# A nanobody against a clostridial RelE/ParE family toxin

The surface this nanobody covered on its target, a type II toxin-antitoxin system RelE/ParE family toxin from Clostridia, comprised the N-terminal segment, a long proline-rich stretch and nearby aromatic residues on strands. All structures and binding effects described here were computed, not measured.

Target sequence: MRRKIRFRRTHTYNEELLNIREFNRELAEQIEEKREYFERCLTNPPYLPSPGLNMETLEGKITRPDWLRGYPKLYSFRVNKYARVIFWWAEDGTCEYLFPFAKHYRRS

Starting nanobody: QVQLQESGGGLVQAGGSLRLSCVASGRTDNLLAMVWFRQAPGKERKFVAAIIPGATQYAESVKGRFTISRDNAKNTVHLQMNSLKPEDTAVYYCHSRDYRTGRDYWGKGTQVTVSS

Modelled complex:
């Protein structure tokens, strides 16, 4: 059976994006533009992530809080030199965005 | 450091079926999608089908006739080709990209010839 790829932003992703937008609107816009670009790569031939996304797995790249330990495999794609988006593939095959990660932005 | 090897091509009469396989070996951890392309003589390579986590995609010319599937335990992707037409005659290539480095990998191809 043919199945189209699905994408979902978690509550945490949306909340963190709003926090970023409050202090750095341009960064929040860049995050969302890159997420949309990532989705275009995966929904158009050849359905491969572009090299410019610099996708990675998170094998020890960040300190993981306990709630992240329940995820079998975490990925990220690059927004800019300071920011990435963390995501995974849920068991039902949905690409689920967990949170944006920015090294130098202020958090509320 | 990835090798892709296609197999299963051959000569078949129109209306027949073939099953292609692509085995990935080496450093395959960073391969997200597996893609089939085909190339007829004197033509550009054209997209046929892709499998990514949770989804499959097909070119319109093969929709309903071809099915892509993946055996993650064996790092193998299959292309089941039914109701073959002479227009499906081509070399079929398996393709992927290491998402960490951006490096592209191609198999050597397998010939499919459909006679009328």
């Amino acid at each position: 059976m043919r199945r189209k790829i699905r994408f979902r932003r978690t509550h945490t992703y949306n909340e963190e994006l709003l926090n970023i937008r409050e202090f750095n609107r341009e960064l929040a816009e860049q995050i969302e533009e890159k997420r949309e670009y990532f989705e275009r790569c995966l929904t158009n031939p050849p359905y491969l992530p572009s090299p410019g996304l610099n996708m990675e797995t998170l094998e020890g790249k960040i300190t993981r809080p306990d709630w992240l330990r329940g995820y079998p495999k975490l990925y990220s794609f690059r927004v800019n030199k300071y920011a990435r988006v963390i995501f995974w593939w849920a068991e039902d095959g949905t690409c689920e965005y967990l949170f944006p990660f920015a090294k130098h932005y202020r958090r509320s | 450091q990835v090798q892709l090897q296609e197999s299963g091509g051959g000569l078949v009469q129109a209306g027949g079926s073939l099953r292609l396989s692509c085995v990935a070996s080496g450093r395959t951890d960073n391969l997200l999608a597996m893609v089939w392309f085909r190339q007829a003589p004197g033509k550009e390579r054209k997209f046929v089908a892709a499998i990514i986590p949770g989804a499959t995609q097909y070119a319109e010319s093969v929709k309903g006739r071809f099915t892509i599937s993946r055996d993650n335990a064996k790092n193998t992707v299959h292309l089941q080709m039914n109701s073959l037409k002479p227009e499906d005659t081509a070399v079929y290539y398996c393709h992927s990209r290491d998402y960490r480095t951006g490096r592209d990998y191609w198999g050597k191809g397998t010939q499919v010839t459909v006679s009328s």

Numbering runs sequentially along each chain, not by an antibody scheme. Initially, the nanobody's CDR2 lay along target R2, R3 and I5 and reached Y47 and W89. Framework F37 and F47 covered target P45 to Y47, while CDR1 and CDR3 shared L48 and P49, with CDR3 extending to M55, E56 and Y75. Each variant was compared with the baseline, the best design up to that point.

## A55S and T56Q

Together, these CDR2 substitutions were predicted to stabilize the complex. S55 kept alanine's packing on target I5 and added a hydrogen bond to the R3 backbone, as did the binder's Q57. Position 56 lost its backbone pairing with R3, and binder I52 left I5. The new bonds probably outweighed these losses, though this variant could not separate the substitutions. Both entered the baseline.

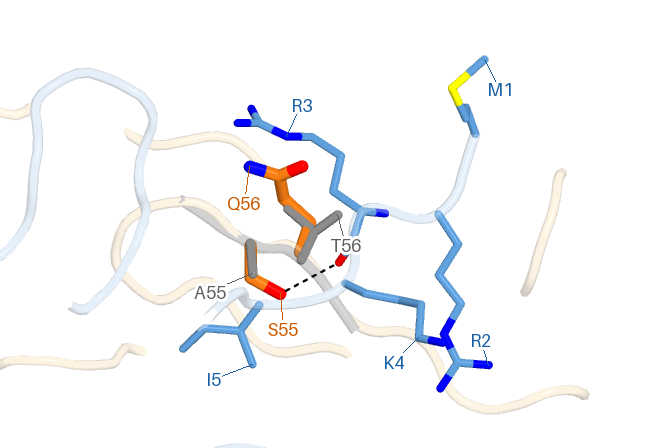
A55S and T56Q beside target M1 to I5, with old side chains gray, new ones orange and target residues blue. Only one of the repeated predictions is pictured each time, with dashes for its possible hydrogen bonds; the text follows the consensus of the predictions, so the two can differ.

## Q57Y

With tyrosine at this CDR2 position, predicted affinity was essentially unchanged. The ring still packed on target Y47 and hydrogen-bonded to the I5 and L42 backbones instead of R3. Binder S55 also switched its bond from R3 to I5. One network apparently replaced another of similar value, and Q57 stayed.

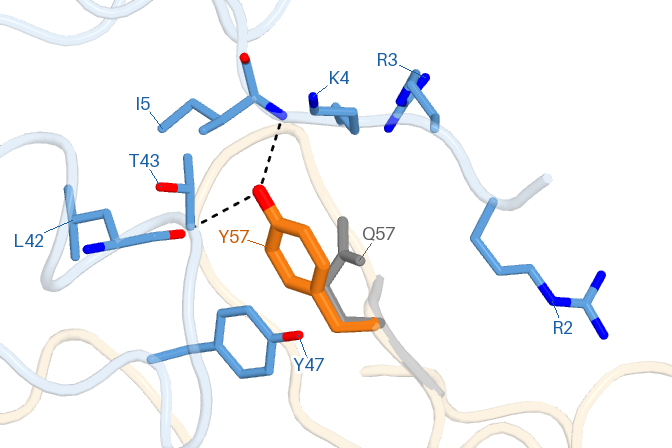
Q57Y with target R2 to I5, L42 and Y47.

## L32D

The CDR1 variant L32D scored below the baseline. Leucine had packed on target P49 and W89; aspartate instead formed a salt bridge with K73 and a hydrogen bond to Y75. These evidently did not repay the lost hydrophobic packing, perhaps because a carboxylate is costly to remove from water.

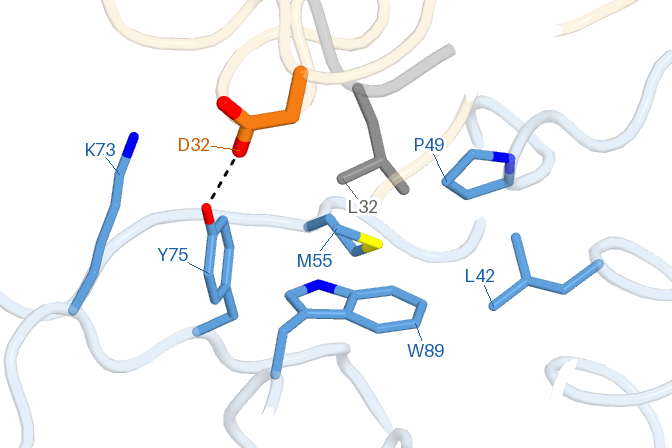
L32D with target P49, K73, Y75 and W89.

## P53L

Leucine at CDR2 position 53 made a far poorer predicted binder. Proline had rested on target W89, whereas the variant could not be placed reliably. Proline's compact ring may both fit the indole and hold the loop in shape.

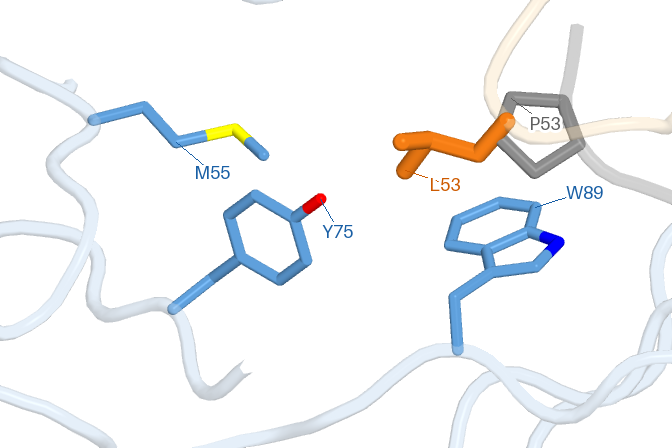
P53L with target M55, Y75 and W89.

## V35A

Shortening V35 in CDR1 was predicted to destabilize the complex severely. Valine had packed on target L48, and with alanine no dependable binding geometry emerged. Removing two methyl groups plausibly left a gap against that leucine.

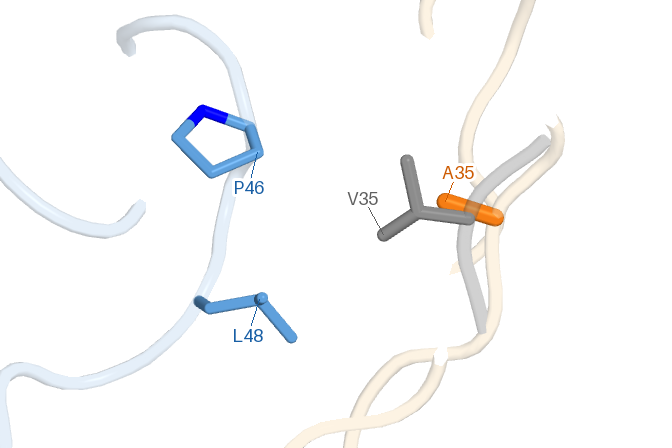
V35A laid onto the earlier design's pose, with target P46 and L48.

## Y99F

Y99F, in CDR3, ranked higher than the baseline. Phenylalanine retained tyrosine's packing on target P49, M55, E56 and Y75 and added T57, although a backbone hydrogen bond with M55 disappeared. Binder I52 also regained I5. Without the hydroxyl, the ring may have settled more comfortably into this patch. F99 was carried forward.

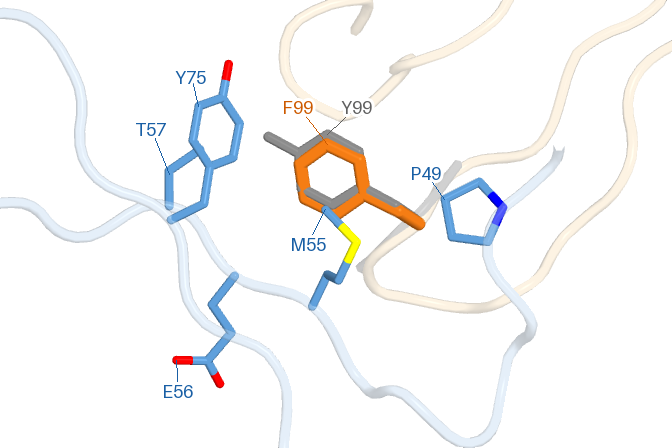
Y99F with target P49, M55, E56, T57 and Y75.

## F99M

Predicted affinity was much lower with methionine at the same position. It kept target M55 and Y75 and restored the backbone bond with M55, but lost P49, E56 and T57. A flexible chain apparently could not cover what the flat ring had.

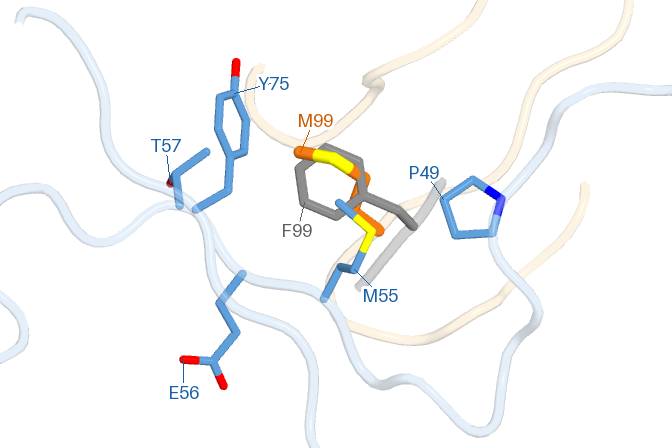
F99M with target P49, M55, E56, T57 and Y75.

## L32T

Threonine at CDR1 position 32 scored far below the baseline. It gave up target P49 and W89 and only grazed Y75, while binder I52 and H95 lost their packing on I5 and L48. Like aspartate, it seemed too short and polar to replace leucine.

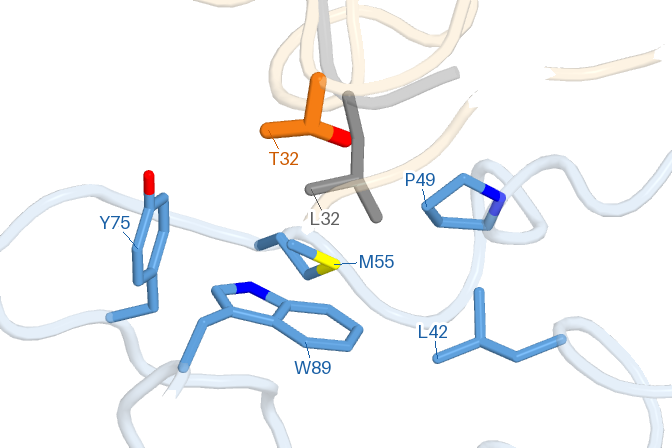
L32T with target P49, Y75 and W89.

## F99Q

The CDR3 substitution F99Q was predicted to destabilize the complex strongly. Glutamine held target P49 and M55 but lost E56, T57 and Y75, and binder H95 left L48. New contacts nearby, including a hydrogen bond from the binder's R100 backbone to target N54, apparently could not replace the aromatic packing.

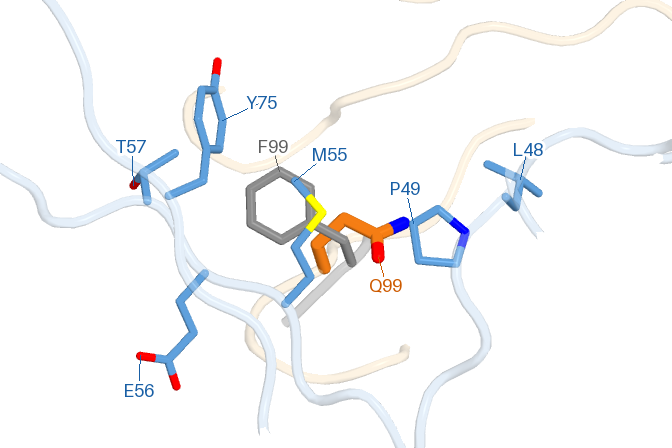
F99Q with target L48, P49, M55, E56, T57 and Y75.

## Q56T

Restoring threonine at CDR2 position 56 left the ranking about level. Glutamine had only brushed target R2 and R3; threonine hydrogen-bonded to the M1 backbone. This indifference suggested that A55S had supplied most of the earlier gain, although the background now included F99. Q56 remained.

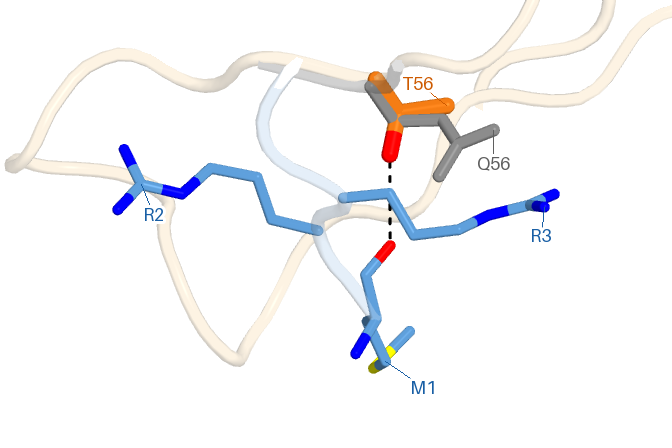
Q56T with target M1, R2 and R3.

## P53I

Isoleucine at CDR2 position 53 gave a poorer predicted binder. It still packed on target W89, and binder Y58 picked up R2, so the contacts did not explain the decline. The loss of proline's backbone restraint might account for it.

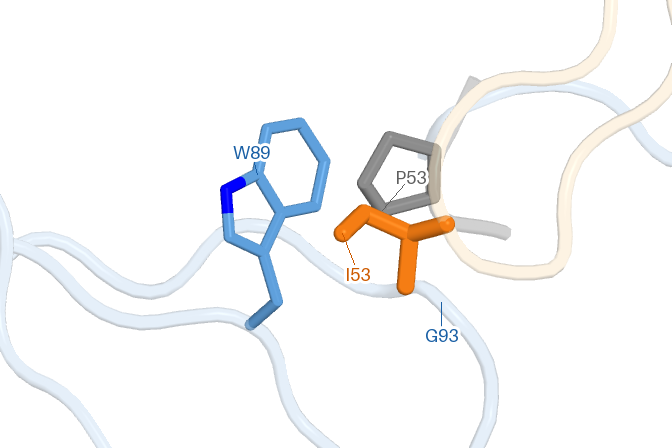
P53I with target W89 and G93.

## P53G and S55D

This CDR2 pair ranked far lower than the baseline. P53 had covered target W89 and S55 had engaged R3 and I5, but the variant had no trustworthy pose. Glycine could have loosened the loop, and aspartate cannot normally donate a hydrogen bond as serine does. Neither could be blamed individually.

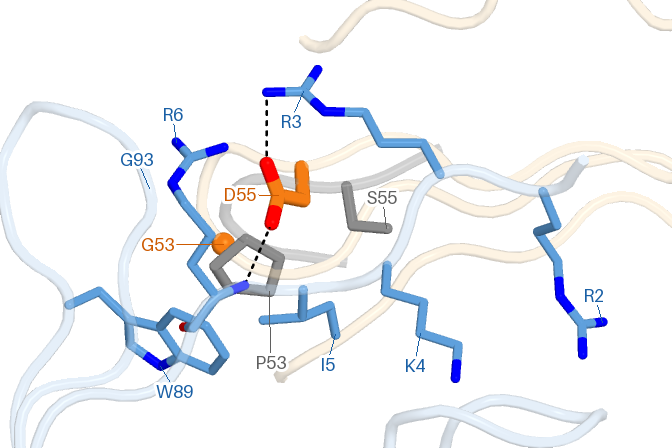
P53G and S55D with target R2 to R6, W89 and G93.

## P53L with F99 present

On the updated baseline, P53L again scored far lower. Proline's contact with target W89 gave way to an uncertain pose, so the change in CDR3 had not made this CDR2 site more tolerant.

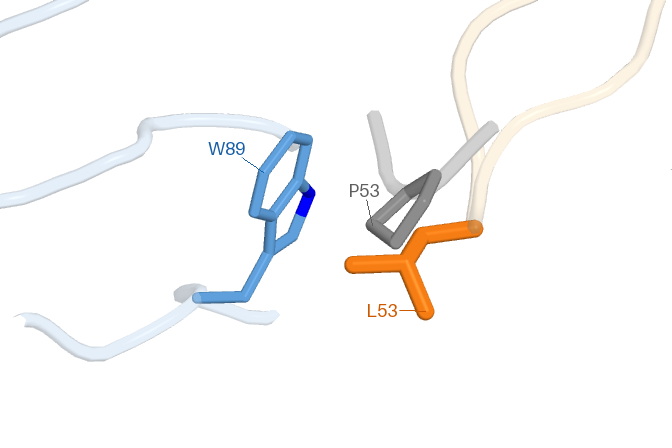
P53L with target W89.

## F99I

Predicted affinity was lower with isoleucine at CDR3 position 99. Like methionine, it kept target M55 and Y75 and made the backbone bond with M55, while losing P49, E56 and T57. Elsewhere, binder D29 gained a backbone hydrogen bond to target K73 but approached the like-charged E59. Hydrophobicity alone seemed insufficient, though the contacts did not clearly explain the smaller penalty than methionine's.

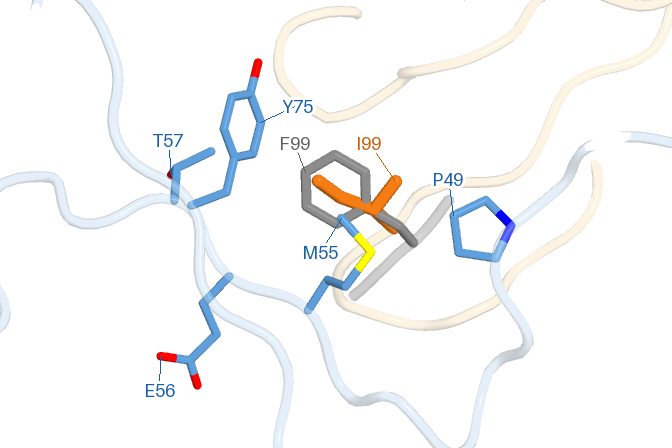
F99I with target P49, M55, E56, T57 and Y75.

## A50L

Enlarging A50 in CDR2 produced a much poorer predicted binder. Alanine had packed on target Y47, and the leucine variant found no convincing placement. There was probably room for little more than a methyl group.

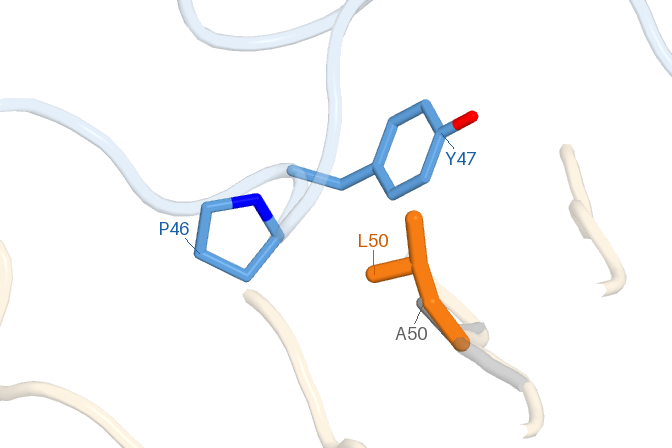
A50L laid onto the earlier design's pose, with target P46 and Y47.

## I52L

The CDR2 variant I52L scored above the baseline. Isoleucine had packed on target I5, whereas leucine lay against Y47. Binder Q56 gained backbone pairing with R3, and Y58 packed on R2. Moving the branch one carbon outward may have let the loop sit better along the target's N-terminus. L52 joined the baseline.

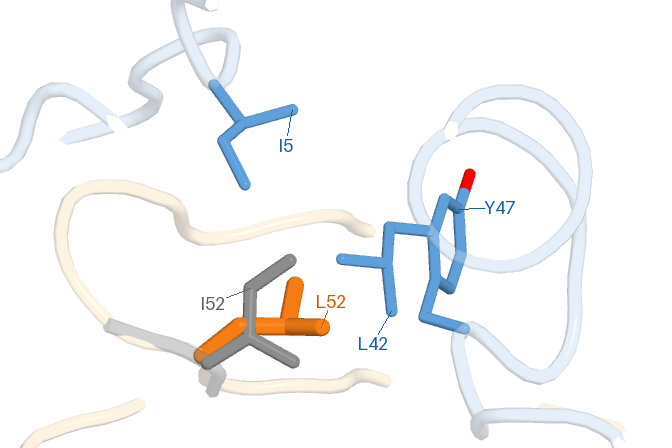
I52L with target I5, L42 and Y47.

## G54V

With valine at CDR2 position 54, the design ranked far lower. Glycine had only skimmed target R3 to I5 and G93. Valine packed on W89 and G93, but binder S55 and Q56 lost their hydrogen bonds to R3, and F99 lost P49. The added bulk, or the loss of glycine's conformational freedom, probably displaced the loop.

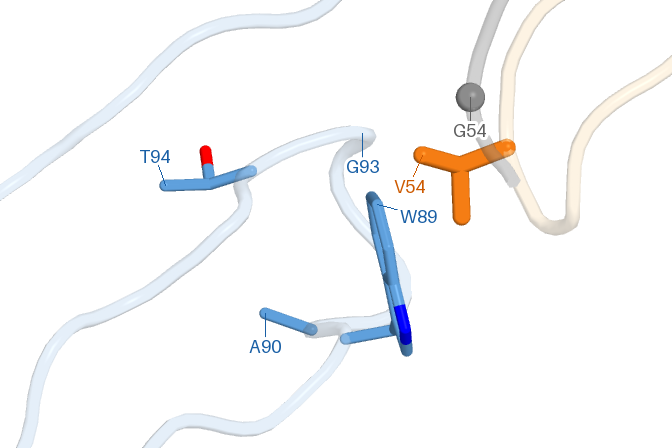
G54V with target W89, A90, G93 and T94.

## The final design

The best design carried I52L, A55S, T56Q and Y99F. It ranked far higher than the starting nanobody, and its interface was predicted with moderate confidence.

Final nanobody: QVQLQESGGGLVQAGGSLRLSCVASGRTDNLLAMVWFRQAPGKERKFVAAILPGSQQYAESVKGRFTISRDNAKNTVHLQMNSLKPEDTAVYYCHSRDFRTGRDYWGKGTQVTVSS

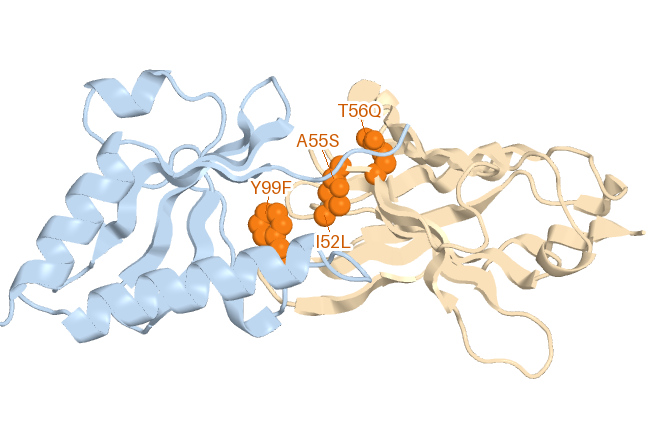
The final complex, with the target pale blue, the nanobody pale orange and side chains that differ from the start as orange spheres.

## What this target wants from a binder

The predictions favored close hydrophobic packing on the target's proline-rich stretch and neighboring aromatics. In the binder, that meant leucine at 32 against P49 and W89, valine at 35 against L48, and alanine at 50 with leucine at 52 against Y47. Position 99 did best with an aromatic ring, preferably phenylalanine, spanning target P49, M55 to T57 and Y75. Binder F37, F47, H95 and R97 also covered the proline-rich stretch but were never varied.

Along the target's N-terminus, the models favored hydrogen bonds to the R3 backbone from a CDR2 containing P53, G54 and S55. Position 56 accepted glutamine or threonine, and 57 glutamine or tyrosine.

The predictions argued against short polar residues at 32, a smaller side chain at 35, bulk at 50 or 54, replacing P53, and nonaromatic residues at 99. New contacts, even a salt bridge, brought no predicted benefit when they cost the packing at 32 or 99.